The surface this binder covers is a helical patch, edged by loops, on a non-specific lipid-transfer protein-like protein from mango, Mangifera indica. It mixes nonpolar side chains with positively charged lysines.

The target's sequence is: MNRLIGLLTILAFLTRPALTAPSCSTVKQQLVPCLGFIKDITDRPSDSCCSGTKEIGDQTKTQGDRQAICECLKNILAVAGTYDKNRIPQIPKTCGVPISLPPIDSSTDCSEAITEYVF

The binder, a 94-residue minibinder, starts as: SEKEEVENLYELLKKMLDYLKENSSFFSPEAIEEMEKLVNEVDEIRKSGEYSEEEIQKIVKKARKLLDEQKKKVGSKKGKQILEKYKDELILFQ

Predicted structure:
Amino acid sequence: MNRLIGLLTILAFLTRPALTAPSCSTVKQQLVPCLGFIKDITDRPSDSCCSGTKEIGDQTKTQGDRQAICECLKNILAVAGTYDKNRIPQIPKTCGVPISLPPIDSSTDCSEAITEYVF
Amino acid sequence: SEKEEVENLYELLKKMLDYLKENSSFFSPEAIEEMEKLVNEVDEIRKSGEYSEEEIQKIVKKARKLLDEQKKKVGSKKGKQILEKYKDELILFQ
């Protein structure tokens, strides 16, 4: 639940960084600022969106991490309402984050969705 | 923590209420009254220290529904966008 994840994140911050993928609660917190862009409310990702994208990218080390983050994004987008999925790949490119995101919706196969990227 | 989450939800709902009141010519008095009731409900949870995920989720659902209803009624693109932004912020509590 969000409350337990928030407490564990605080403890990890106080002791030492975990070597695991970020939680869905962390992904949600970092990437909710991107929703304005993919909903065409803004013309570019906000500074908060870019900072969150970089933070998630920095914490994404394995194919398992990429799959878990993709599944988190599908869940977030399922409750976000109407959005332009073709804006999703534009976020890392615009923010200068060296990851590749597909257009993500409910039909996305996360086992093949996020690949290794080139800087 | 549950306490921090409830404090953050309270602050978000107060921000929404302030926006509705500051722009009361565009929003129904019933919507403002409903949002004020939701703020009071979270405030009671905050003060009691009795945190129920079910109660919190009911309040979040009501706030989302209220924002959706007002978004359909408001005539300006800017107003719709601000309400959508608040609705996106509520995702943090779902």

Every structure and binding outcome here is computed, and none is measured.

The starting binder lies against the patch with its fourth helix. Its Q81 touches target I41, while E84 rests on target K39 and I41, and D88 on target L35. Both acids form salt bridges to K39. Further along, binder I91 sits against target K28, V32, V79 and A80, and binder L92 against K28 and V32. The binder's terminal Q94 makes a backbone hydrogen bond to K28. All mutations are in the binder, and each mutant is built from and compared with the best design so far, which we call the reference.

We begin with R64Y+E84L+D88E, which is predicted to bind more tightly than the start. On helix 3, R64 has no lasting contact, whereas Y64 lies against target A80 and hydrogen-bonds to its backbone. L84 gives up a salt bridge to settle on target L35, G36 and I41, a nonpolar spot that plausibly suits leucine. E88 also leaves its salt bridge and moves to target V32. The pose shifts: binder D68 takes over the pairing with K39, Q94 meets target V79, and Q81 slips away from I41. No single mutation can take the credit, and all three go into the new reference.

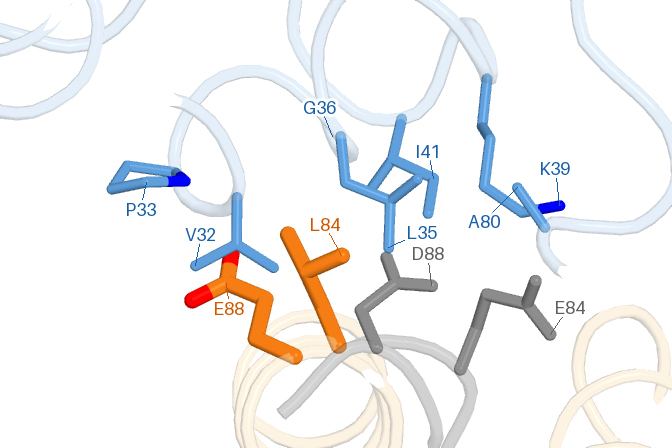
E84L and D88E near target V32, L35, G36, K39 and I41, with old side chains in gray, new ones in orange and target residues in blue. In every panel, a dashed line is a polar contact in that particular model; the discussion ignores those that don't recur across predictions.

Next is Y64D+K87N+L92E, and predicted binding is much weaker. In the reference, Y64 holds target A80, K87 only grazes target K39 and I41, and L92 lies on target K28, Q29 and V32. The mutant has no reliable placement, so we cannot read new contacts. Swapping a ring and a leucine for acids may remove useful nonpolar surface.

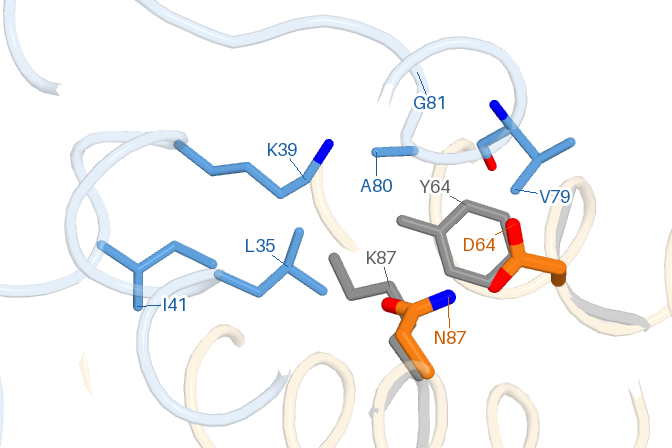
Y64D and K87N laid onto the reference pose, near target K39, I41 and A80.

F93M on its own is predicted to bind far more weakly. F93, near the end of helix 4, makes no sustained contact with the target, yet the methionine version cannot be placed with confidence. The contacts do not explain this.

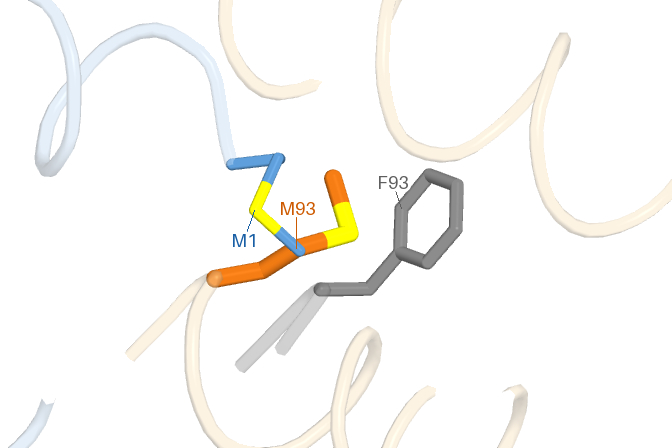
F93M, shown with target M1.

With L84E+E88D+Q94L, the prediction is again much weaker binding. This restores the starting acids at 84 and 88 and replaces the glutamine on target V79. No dependable pose emerges, even with Y64 still present. One possible cost is putting a charge where L84 covers target L35, G36 and I41.

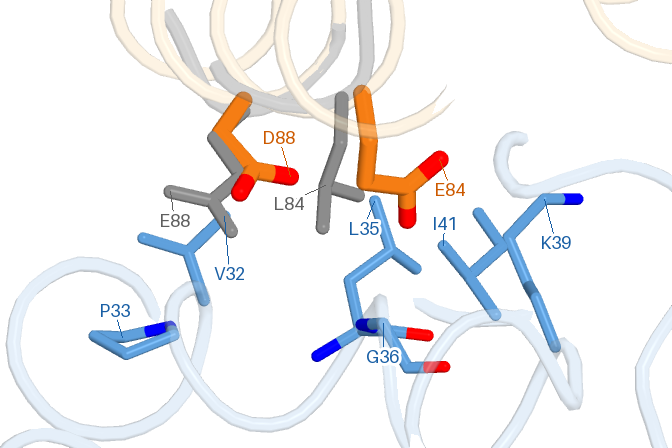
L84E and E88D on the reference pose, beside target V32, L35, G36 and I41.

E88W+I91E+Q94M is also expected to bind far more weakly. The original residues cover target V32, K28 and V79, with I91 touching each of them. An acid between valines is probably unwelcome, and tryptophan adds considerable bulk at 88. With the pose uncertain, we cannot separate these effects.

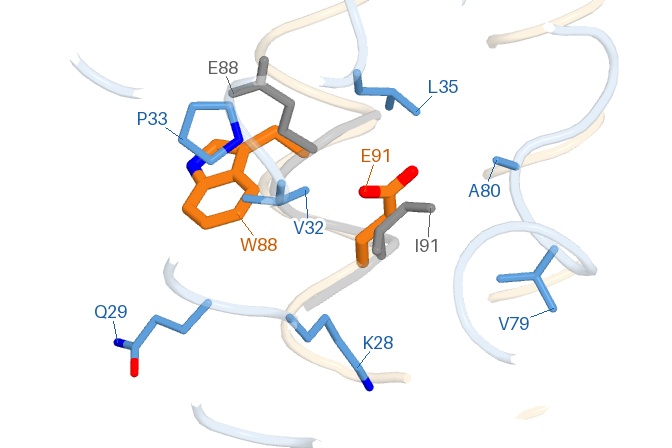
I91E and E88W overlaid on the reference pose, with target K28, V32, L35 and V79.

Now take I91Y alone, which is predicted to bind much more weakly. Isoleucine fits among target K28, V32 and V79, while the tyrosine mutant has no convincing arrangement on the target. This time the loss belongs to one position, which may be poorly shaped for a long, flat ring with a polar tip.

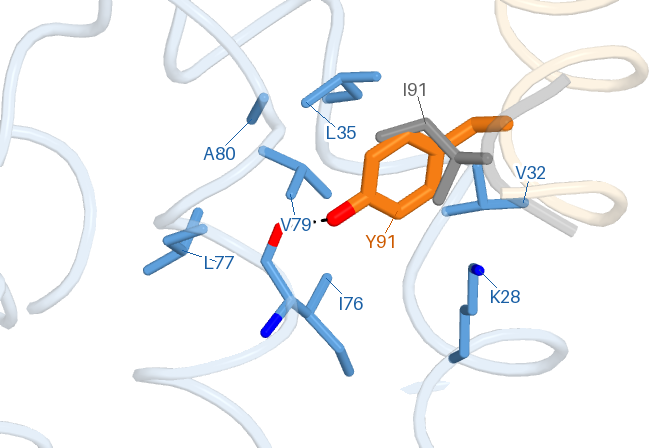
I91Y among target K28, V32, L35, V79 and A80.

For L84Y+E88D+Q94L, computed binding falls sharply, and the binder's position is unresolved. Tyrosine brings more bulk to the leucine's place on target L35, G36 and I41, and aspartate has less reach toward target V32. Since E88D and Q94L also appear in an earlier weakened mutant, we cannot single out the tyrosine.

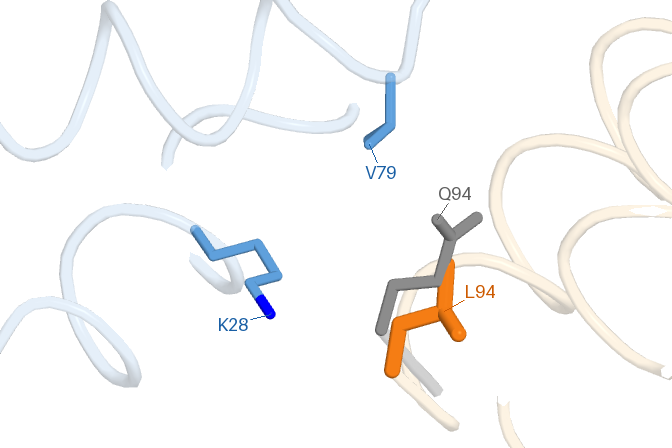
Q94L on the reference pose, next to target K28 and V79.

D68A+L92W+Q94W is predicted to bind a great deal more weakly. Alanine cannot keep the salt bridge from D68 to target K39, and large rings replace the side chains lying on target K28, Q29, V32 and V79. Lost charge pairing or crowding could be responsible, but there is no trustworthy pose to tell us.

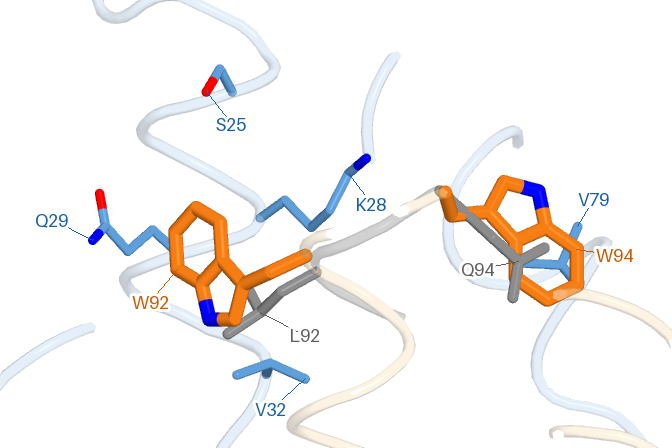
L92W and Q94W laid onto the reference pose, near target K28, Q29, V32 and V79.

The single mutation I91V gives much weaker predicted binding. Valine keeps the branching and nonpolar character of isoleucine and is just one carbon smaller, yet the fit against target K28, V32 and V79 is no longer predicted with confidence. Together with I91Y, this suggests that size and shape matter closely here.

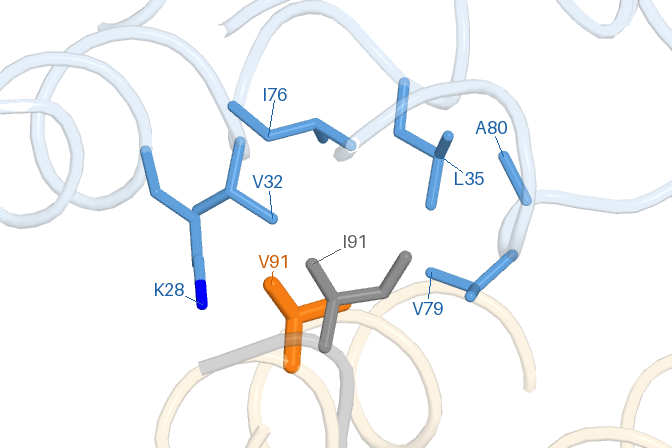
I91V on the reference pose, among target K28, V32, L35 and V79.

L84K, also alone, is predicted to bind far more weakly and leaves the pose in doubt. The leucine lies across target L35, G36 and I41. Glycine has no side chain, so this spot offers a shallow, largely nonpolar seat, and a lysine probably finds little there to satisfy its charge.

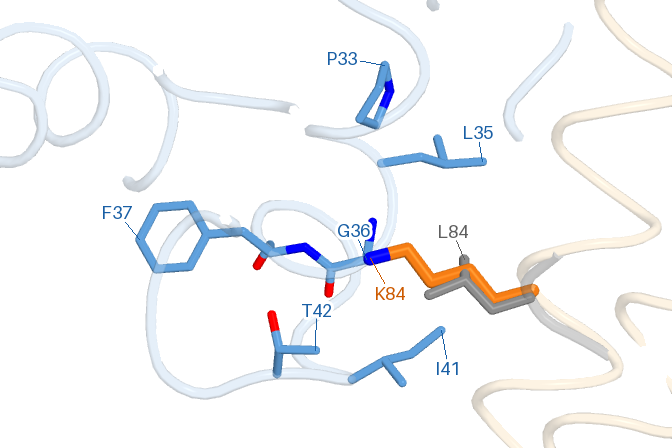
L84K overlaid on the reference pose, by target L35, G36 and I41.

Y64D+E88K+L92D brings a large drop in predicted binding. It removes the ring on target A80, reverses the charge beside target V32, and replaces the leucine on target K28, Q29 and V32 with a short acid. No settled complex results. An acid near K28 looks attractive on paper, but neither combination with one at 92 benefits overall.

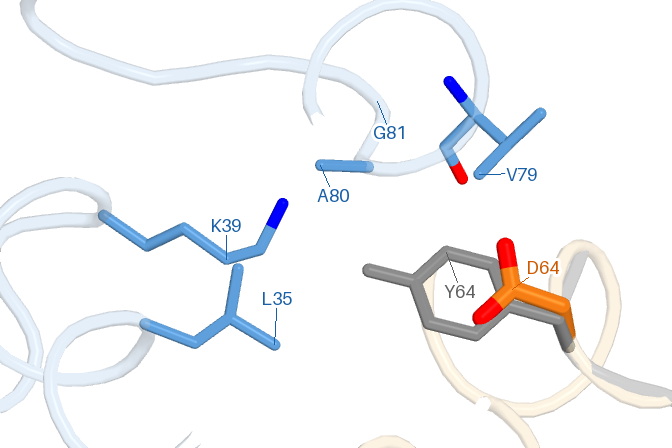
Y64D on the reference pose, near target V79, A80 and G81.

Y64V+D68H+Q94M is likewise modelled to bind much more weakly. Valine cannot make the tyrosine's side-chain hydrogen bond to target A80, histidine lacks the negative charge that pairs with target K39, and the residue on target V79 changes too. Loosening of helix 3 is a reasonable guess, though the pose is too uncertain to check.

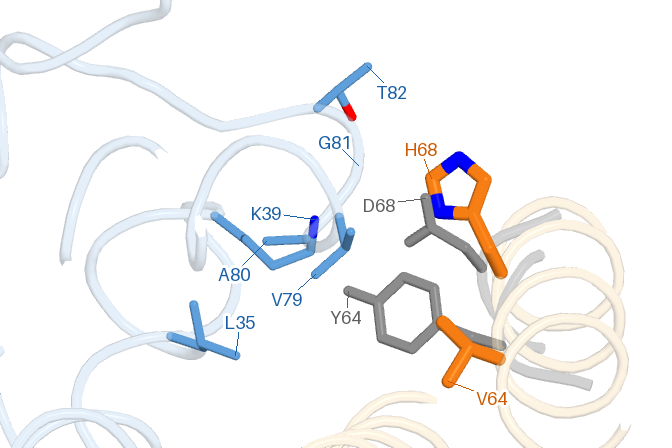
D68H and Y64V beside target K39, A80, G81 and T82.

I56M+G79I+F93M is predicted to bind far more weakly, with no clear placement. None of these binder positions, one on helix 3 and two on helix 4, regularly touches the target, so contacts offer no explanation. F93M has a similar effect alone and may be enough to account for it.

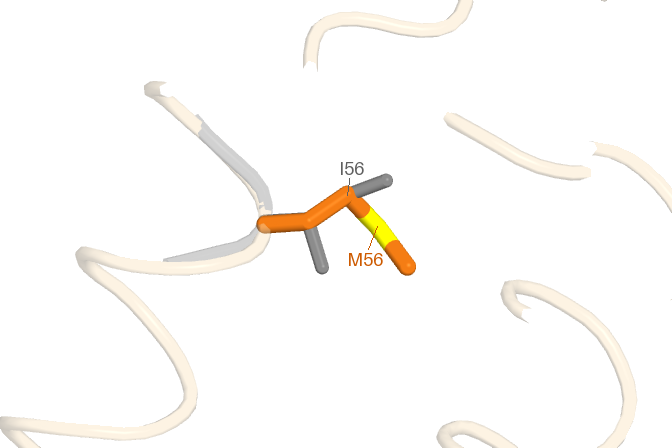
I56M on the reference pose, with no target residue close enough to draw.

For D68Q+K87E+L92K, we get much weaker predicted binding. Glutamine removes the charge facing target K39, and lysine at 92 brings a positive charge close to target K28. Glutamate at 87 might in principle pair with K39 instead, but no reliable structure shows it doing so.

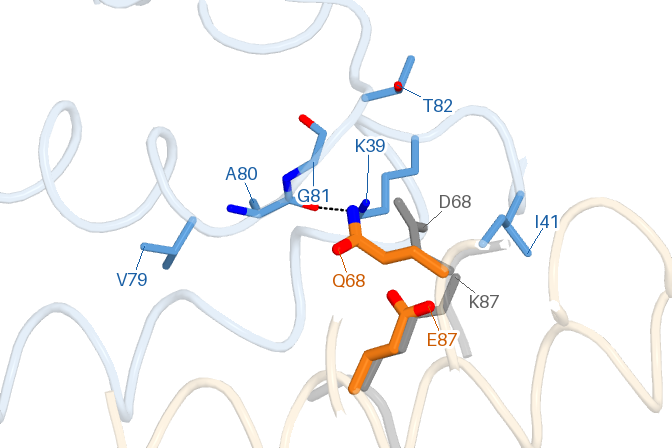
D68Q and K87E near target K39, I41 and T82.

K87M alone is predicted to bind much more tightly. The lysine makes only glancing contact with target K39 and I41, whereas methionine packs against K39. A likely reason is that it removes a repulsion between like charges and lays a flexible, nonpolar side chain along the lysine's carbon stem. Helix 3 gains as well: binder K71 rests on K39 and hydrogen-bonds to its backbone, and D68 hydrogen-bonds to the backbone of target T82. This mutant becomes the reference.

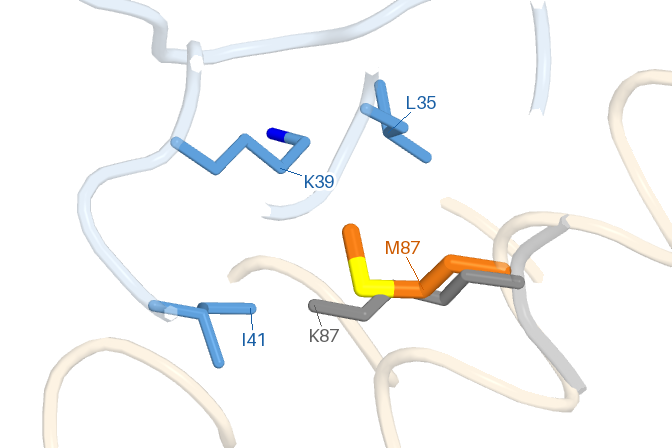
K87M beside target L35, K39 and I41.

From there, M87E is predicted to bind far more weakly. It replaces the methionine on target K39 with an opposite charge, which sounds promising, but a confident pose is lost. Since methionine outdoes both lysine and glutamate, the position seems to call for nonpolar packing more than for either charge.

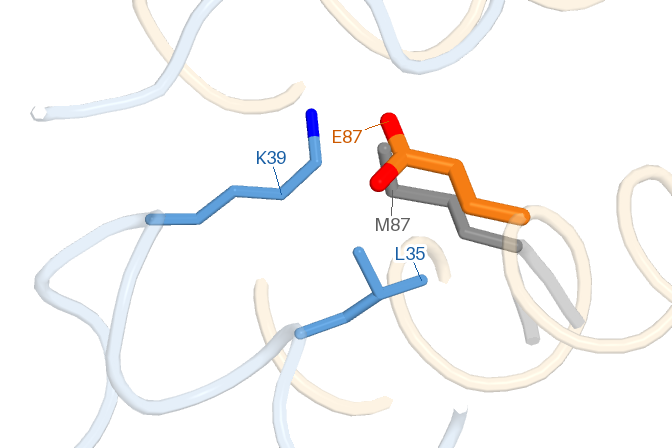
M87E next to target L35 and K39.

Y64L+Q81V+I91Y shows much weaker predicted binding, and here we can read the new contacts. L64 loses the tyrosine's hold on target A80, while V81 only brushes target I41, much as the glutamine does. Y91 keeps the isoleucine's current neighbours, target K28, V32, L35 and A80, adds I76 and V79, and hydrogen-bonds to the backbone of I76. Meanwhile binder K71 loses its hydrogen bond to K39, and E88 loses contact with L35. The ring may gain its contacts at the expense of the wider fit, though the loss at 64 could matter just as much.

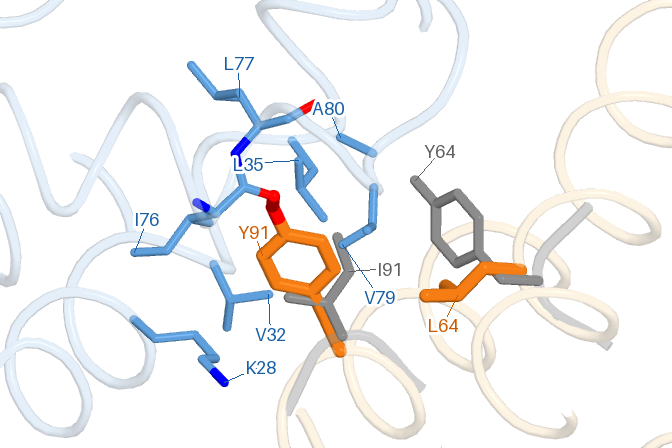
I91Y and Y64L with target K28, V32, L35, I76, V79 and A80.

I56M+K71I+I82V is predicted to bind about as tightly as the reference, which stays in place. Binder positions 56 and 82 remain out of steady contact. I71 still touches target I41 but gives up the lysine's packing and hydrogen bond at K39, and the hydrogen bonds from binder D68 and K72 to target T82 disappear. These polar contacts therefore look dispensable, at least in this combination.

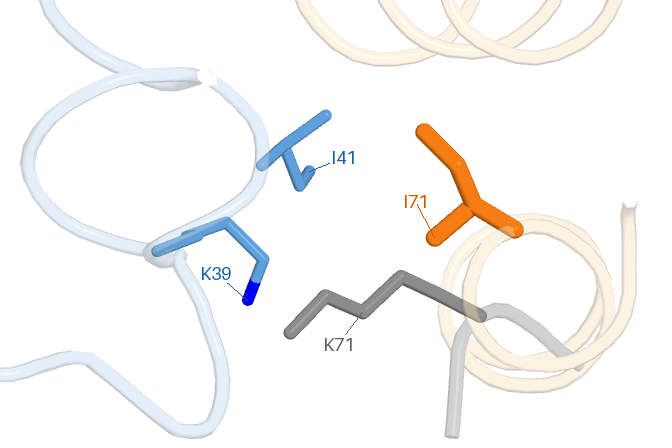
K71I beside target K39 and I41.

K77H+L84A+Q94N is expected to bind much more weakly. H77 picks up only a faint contact with target I41. A84 scarcely reaches I41 and no longer covers target L35 and G36, while N94 leaves target V79 and just skims K28. Binder K71 also comes off K39, and D68 loses its bond to T82. The missing leucine packing is a plausible cause, consistent with L84K, but it is not isolated here.

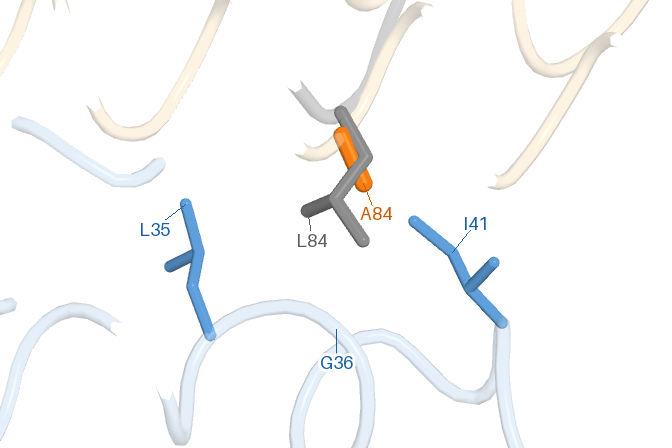
L84A near target L35, G36 and I41.

The best design overall is thus the K87M mutant, which carries R64Y+E84L+K87M+D88E relative to the start. It is predicted to bind much more tightly than the starting binder, with a confidently modelled interface.

Its sequence is: SEKEEVENLYELLKKMLDYLKENSSFFSPEAIEEMEKLVNEVDEIRKSGEYSEEEIQKIVKKAYKLLDEQKKKVGSKKGKQILLKYMEELILFQ

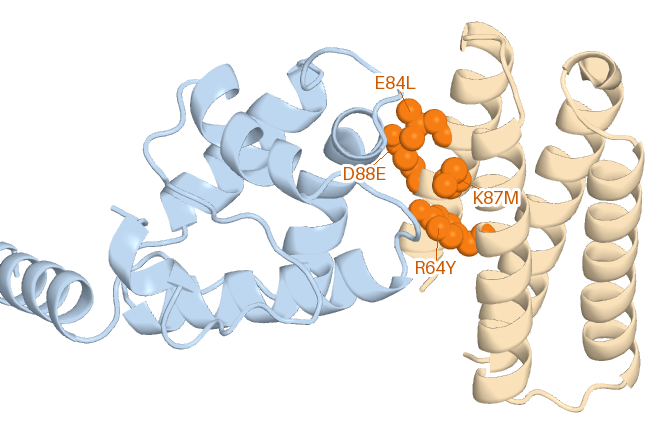
The whole final complex, with the target in pale blue, the binder in pale orange and the side chains that differ from the start as orange spheres.

So what does this target want? The predictions favor medium-sized nonpolar side chains along helix 4 of the binder: leucine at 84 over target L35, G36 and I41, methionine at 87 against target K39, and isoleucine at 91 among target K28, V32, L35 and A80. Single mutations support each of these choices.

On evidence from combined mutations, they also favor leucine at 92 on target K28, Q29 and V32, glutamate at 88 along V32 and L35, and glutamine at 94 on V79. On helix 3, they favor tyrosine at 64, which offers both a ring and a hydrogen bond to target A80, and aspartate at 68 to pair with K39. The hydrogen bonds from binder K71 to K39 and from the binder to target T82 appear less important.

The changes to avoid are a charge at 84 or 87, a smaller or bulkier replacement for I91, and methionine in place of F93, for reasons the contacts do not reveal. Although the target presents lysines, adding acids to meet them is no sure gain, and the predictions favor covering its nonpolar surface with side chains that fit.